User: I want to learn what makes a binder better against FlgN, a flagellar protein from Geobacteraceae. These are the two sequences to start from.

Target, FlgN: METKLLEETLVQQLQLFEELHALLEQETDELARMNLDAMEDVNRQKKDLAERVEAHNGSLRRMIAMIASEQGLASGVTLGSIAAAMGHKGDLVRLRHKLTVAAQRVQDTAAVNSTISERFARTASMTLGHLSRQINRSSVYGASGGYQQRSSVAVMINREA
Starting binder, 88 residues: PSAAERRFLAYLGEPVDEFFEALEELEESGGSDEEREEVWEAFEEEIEDLIDFVRDMRYGSYLPALAVNRAQLGEEDDEEFEEAFFAQ

What does the site look like?

Advisor: First, a caution: every structure and every outcome discussed here is computed, not measured by experiment, so whether any of these designs really binds is unknown.

In the predicted complex the site is mostly helical, with nonpolar target residues such as Leu36, Phe120, Leu128 and Leu131 flanked by charged ones such as Glu118 and Arg150. The binder's first two helices make most of the contacts. On helix 1, Phe8 and Leu12 lie against Phe120 and Thr123. On helix 2, Ile47 meets Ala124 and Leu128, Phe53 meets Leu36 and Met39, and Arg58 forms a salt bridge with Glu118. Helix 3 adds a few contacts at the edge.

User: Take binder Val54, on helix 2, which touches target Ser117 and Phe120. What does the mutation valine 54 to phenylalanine do?

Advisor: It ranks better and becomes the best design so far. Phe54 keeps both contacts and adds Leu31, Met34 and Met39. A likely reason is that the larger, aromatic side chain covers more of this nonpolar surface.

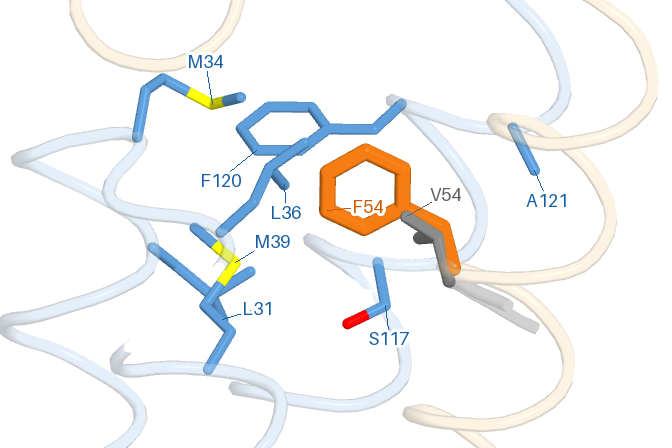
Valine 54 to phenylalanine, with the old side chain in gray, the new one in orange, and target residues Leu31, Met34, Leu36, Met39, Ser117, Phe120 and Ala121 in blue. These views use one predicted model apiece and draw its polar contacts as dashes; only those that persist from model to model count as bonds in the text.

User: Further along helix 2, Ser61 sits at the edge of contact with target Ala50. What about serine 61 to aspartate?

Advisor: The ranking hardly moves, so the best design so far stays as it is. Asp61 comes near Lys47 as well as Ala50, but only marginally, and no salt bridge is predicted. That may be why the added negative charge brings no gain. Elsewhere, binder Leu9 loses its contact with Ile157.

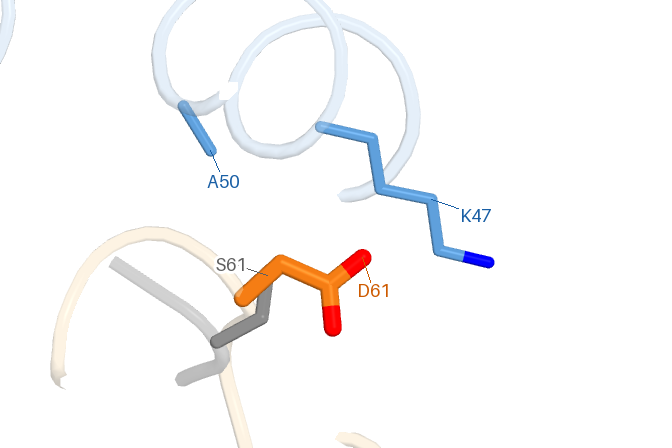
Serine 61 to aspartate, beside target residues Lys47 and Ala50.

User: On helix 3, Phe81 rests against target His97. What is the effect of phenylalanine 81 to tyrosine?

Advisor: This variant is level with the best design so far, which is kept. Tyr81 still rests against His97, and binder Ala84 now touches it too. The two side chains are both aromatic and similar in size, which probably explains the small effect.

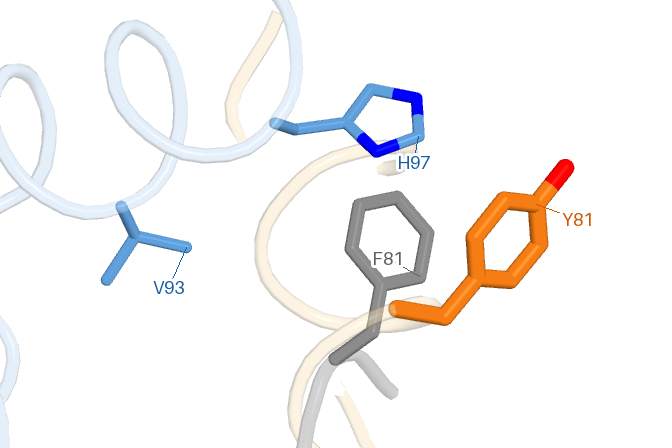
Phenylalanine 81 to tyrosine, beside target residues Val93 and His97.

User: Arg36, near the start of helix 2, only grazes target Ser139. How does arginine 36 to tyrosine fare?

Advisor: About the same, so it isn't carried forward. Tyr36 gains firm contacts with Val140 and Tyr141. Meanwhile, binder Glu80 loses its salt bridge with Arg96, and Ala84 loses Val93. The local gain may be offset by those losses.

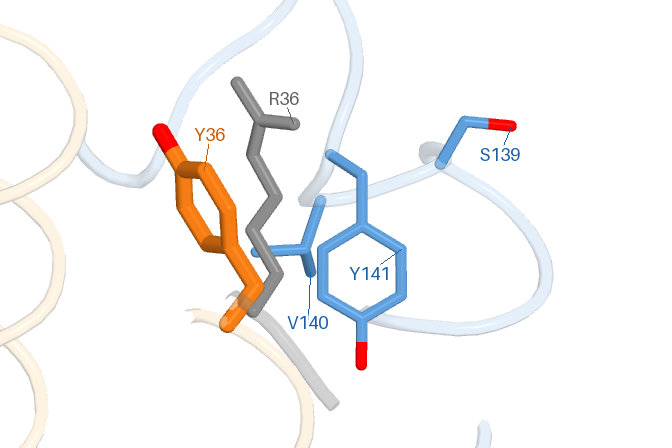
Arginine 36 to tyrosine, beside target residues Ser139, Val140 and Tyr141.

User: Asn69, late in helix 2, touches target Phe17 and hydrogen-bonds to Asn57. What follows from asparagine 69 to histidine?

Advisor: A better ranking, and a new best design so far, now carrying Phe54 and His69. The new side chain's own contacts don't explain it: His69 gives up both partners and only comes close to Gln107. The whole binder shifts, though. Ser61 now hydrogen-bonds to Glu27 and Lys46, and Met57 reaches Asn43, while Phe54 loses Met34, Met57 loses Leu31 and Tyr62 loses Leu20. The benefit may come from this new placement.

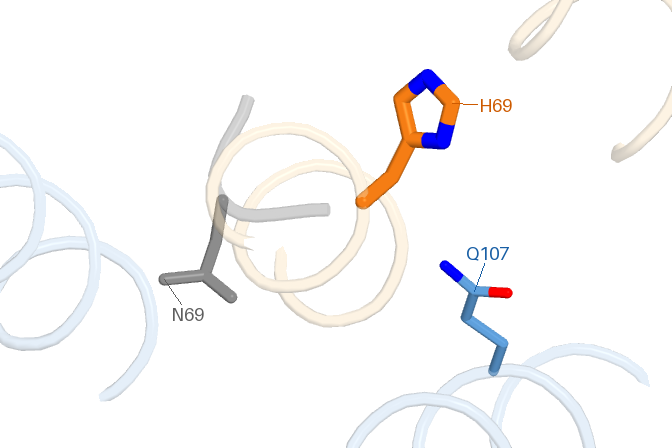
Asparagine 69 to histidine, with the old binder laid onto the new pose and target residue Gln107 shown.

User: Back on helix 1, Leu12 now touches target Thr123. What about leucine 12 to phenylalanine?

Advisor: It ranks worse, and the best design so far stands. Phe12 swaps Thr123 for Ala124, Thr127 and Ile157, so it isn't short of contacts. But the binder shifts, and Asp56 loses its hydrogen bond to Asn43 and its salt bridge with Lys47, while Ser61 loses Glu27. Perhaps the bulkier ring doesn't fit the favored placement.

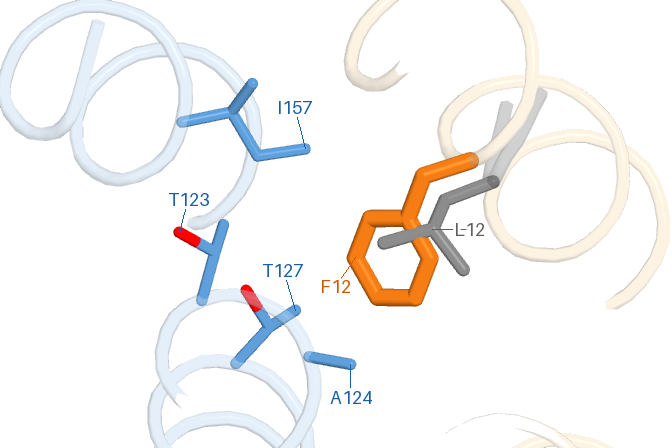
Leucine 12 to phenylalanine, beside target residues Thr123, Ala124, Thr127 and Ile157.

User: Ile47, midway along helix 2, lies on target Ala124 and Leu128. And isoleucine 47 to alanine?

Advisor: Far worse, so isoleucine stays. Ala47 still meets Leu128 but no longer reaches Ala124. The smaller side chain probably leaves nonpolar surface uncovered. The pose moves as well: Phe54 regains Met34, yet Asp56 loses Asn43 and Lys47.

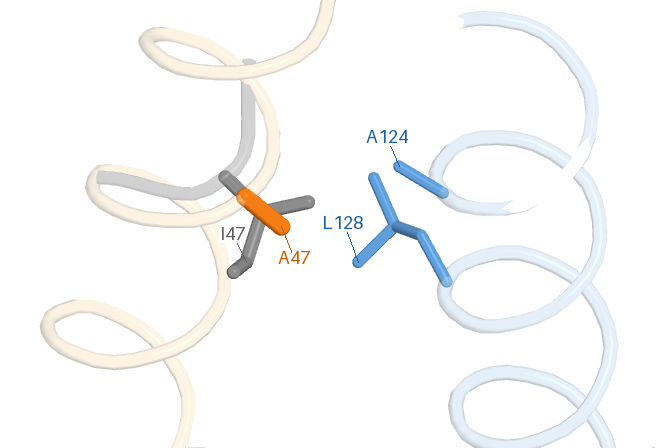
Isoleucine 47 to alanine, beside target residues Ala124 and Leu128.

User: Phe53, also on helix 2, covers target Leu36, Met39 and Glu40. What does phenylalanine 53 to methionine do?

Advisor: That variant is worse, and the best design so far is unchanged. Met53 keeps Leu36 and Glu40 but loses Met39, so the aromatic ring seems to suit this patch better than a flexible chain. The binder also shifts: Tyr62 regains Leu20 and Lys46, while Ser61 loses its hydrogen bonds to Glu27 and Lys46.

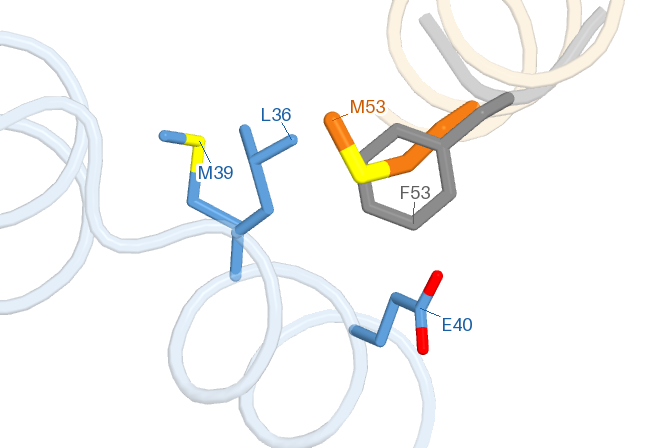
Phenylalanine 53 to methionine, beside target residues Leu36, Met39 and Glu40.

User: Nearby, Asp56 hydrogen-bonds to target Asn43 and pairs with Lys47. What happens with aspartate 56 to leucine?

Advisor: Little changes in the ranking, so aspartate is retained. Leu56 has no charge to pair with Lys47, though its backbone still hydrogen-bonds to Asn43. Phe54 gains Met34 and Pro64 loses Ala50. The predictions suggest that this salt bridge, by itself, contributes little.

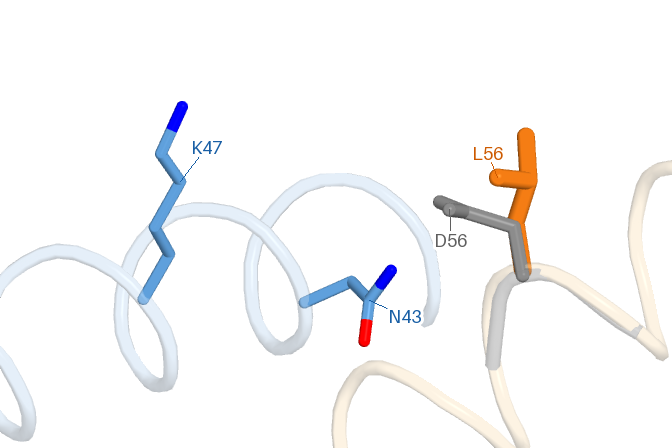
Aspartate 56 to leucine, beside target residues Asn43 and Lys47.

User: Position 12 again, with a different side chain: leucine 12 to isoleucine?

Advisor: No real difference, and leucine remains. Ile12 leaves Thr123 and just grazes Ala124, while neighboring Val16 picks up Val153. Both side chains are nonpolar and alike in size, which fits the even result.

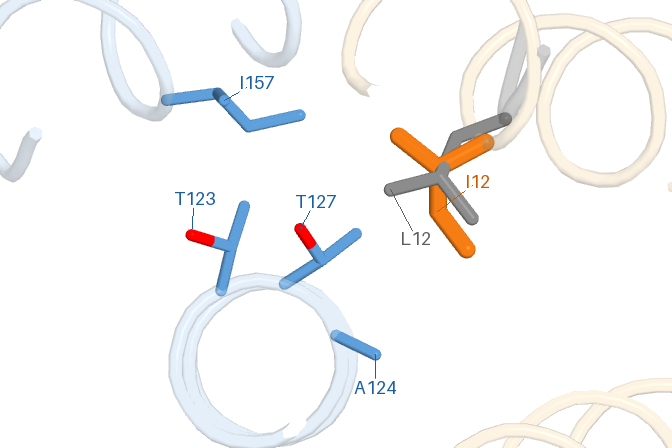
Leucine 12 to isoleucine, beside target residues Thr123, Ala124, Thr127 and Ile157.

User: Phe8, on helix 1, contacts target Met34, Phe120, Thr123 and Ala124. What does phenylalanine 8 to arginine do?

Advisor: It ranks far worse and is dropped. Arg8 loses all four contacts and only skims Thr127. A charged side chain is a poor match for this largely nonpolar spot, which likely explains much of the drop. The pose shifts too: Tyr11 now touches Phe120 and hydrogen-bonds to its backbone, but loses Leu36.

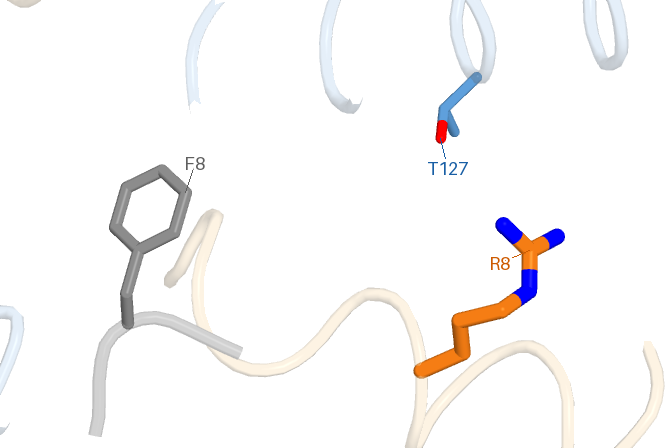
Phenylalanine 8 to arginine, with the old binder laid onto the new pose and target residue Thr127 shown.

User: Glu5, near the start of helix 1, lies close to target Arg119 and Phe120 without firm contact. How about glutamate 5 to arginine?

Advisor: Worse, so glutamate is kept. Arg5 ends up near Glu160 instead, again without firm contact. Reversing the charge removes a possible attraction to Arg119, which may contribute. The binder also shifts, costing Tyr11 its contact with Leu36 and Asp56 its links to Asn43 and Lys47.

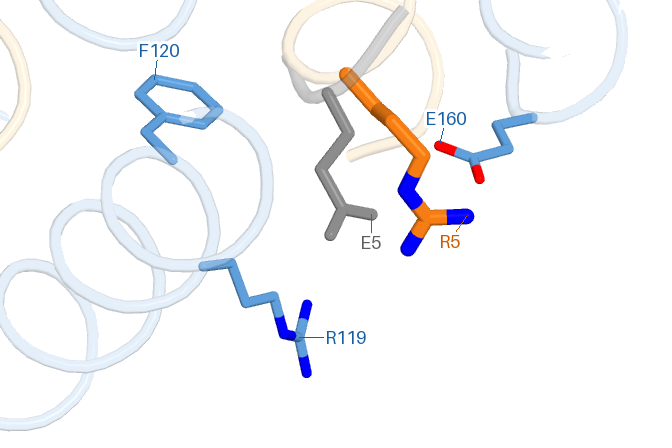
Glutamate 5 to arginine, beside target residues Arg119, Phe120 and Glu160.

User: Phe43, on helix 2, covers target Leu128 and Leu131. Where does phenylalanine 43 to valine come out?

Advisor: Even, and the best design so far doesn't change. Val43 keeps Leu131 but loses Leu128. Its neighbors may make up for that: Phe19 gains Leu131, Phe20 gains Gln134 and Leu23 gains Ile135.

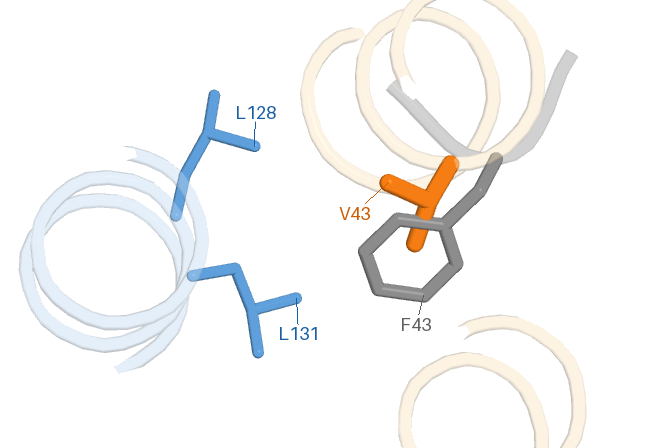
Phenylalanine 43 to valine, beside target residues Leu128 and Leu131.

User: Next door, Glu44 also touches target Leu128. What about glutamate 44 to valine?

Advisor: This one ranks worse and isn't adopted. Val44 still touches Leu128, so the direct contact doesn't explain the result. The binder shifts, with Tyr62 gaining Leu20 and Leu24, while Phe20 loses Gln149 and Asp56 and Met57 both lose Asn43.

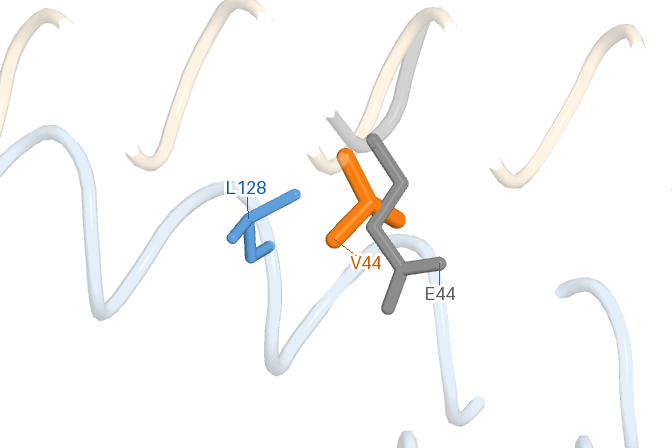
Glutamate 44 to valine, beside target residue Leu128.

User: Tyr11, on helix 1, touches target Met34 and Leu36. And tyrosine 11 to histidine?

Advisor: The ranking gets worse, so tyrosine stays. His11 holds on to Met34 but loses Leu36. It is smaller and more polar, which probably suits these nonpolar residues less well. In the shifted pose, Ser61 also loses its hydrogen bonds to Glu27 and Lys46.

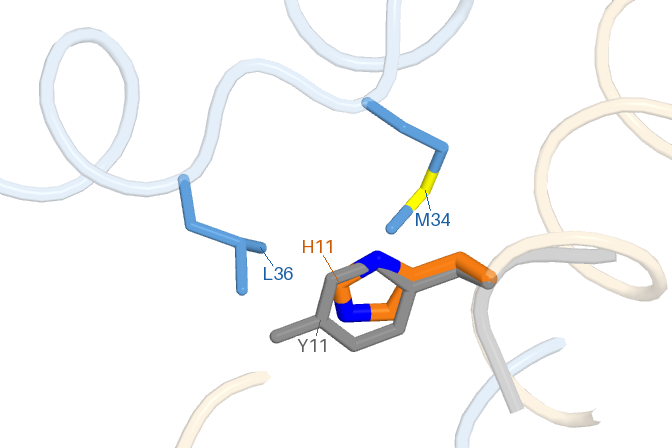
Tyrosine 11 to histidine, beside target residues Met34 and Leu36.

User: So which design is the overall best?

Advisor: The one combining valine 54 to phenylalanine with asparagine 69 to histidine, which ranks better than the start.

Final binder: PSAAERRFLAYLGEPVDEFFEALEELEESGGSDEEREEVWEAFEEEIEDLIDFFRDMRYGSYLPALAVHRAQLGEEDDEEFEEAFFAQ

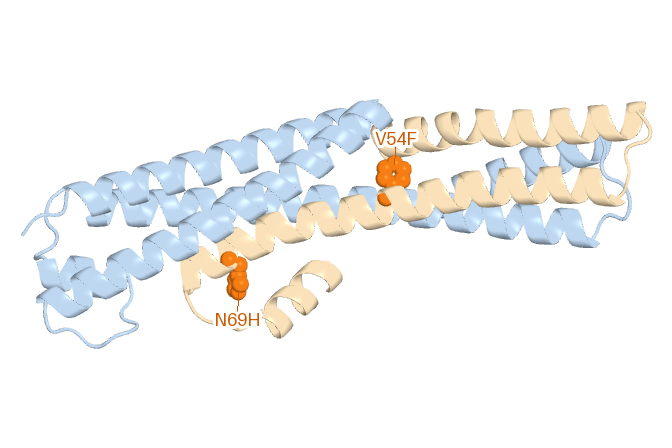
The whole final complex, with the target in pale blue, the binder in pale orange, and the side chains that differ from the start as orange spheres.

User: What does this target want from a binder?

Advisor: The predictions favor nonpolar side chains of the right size along helices 1 and 2. Keep phenylalanine at 8 and 53, tyrosine at 11 and isoleucine at 47, and put phenylalanine at 54, facing Met39 and Phe120. At 12, leucine and isoleucine do equally well, but phenylalanine does not. Position 43 accepts valine as well as phenylalanine.

Avoid placing arginine at 8 or trimming 47 to alanine, the two most damaging changes. Glutamate is favored over arginine at 5 and over valine at 44, although the contacts leave the second preference unexplained. Histidine at 69 is favored over asparagine, apparently through a shift of the whole binder, so that lesson may not transfer to other designs.

Positions 36, 56, 61 and 81 tolerate the changes tried. Those at 36, 61 and 81 were tested before the shift, so they may behave differently in the final pose. More contacts alone don't guarantee a better ranking: the new side chain also has to suit the placement of the whole binder.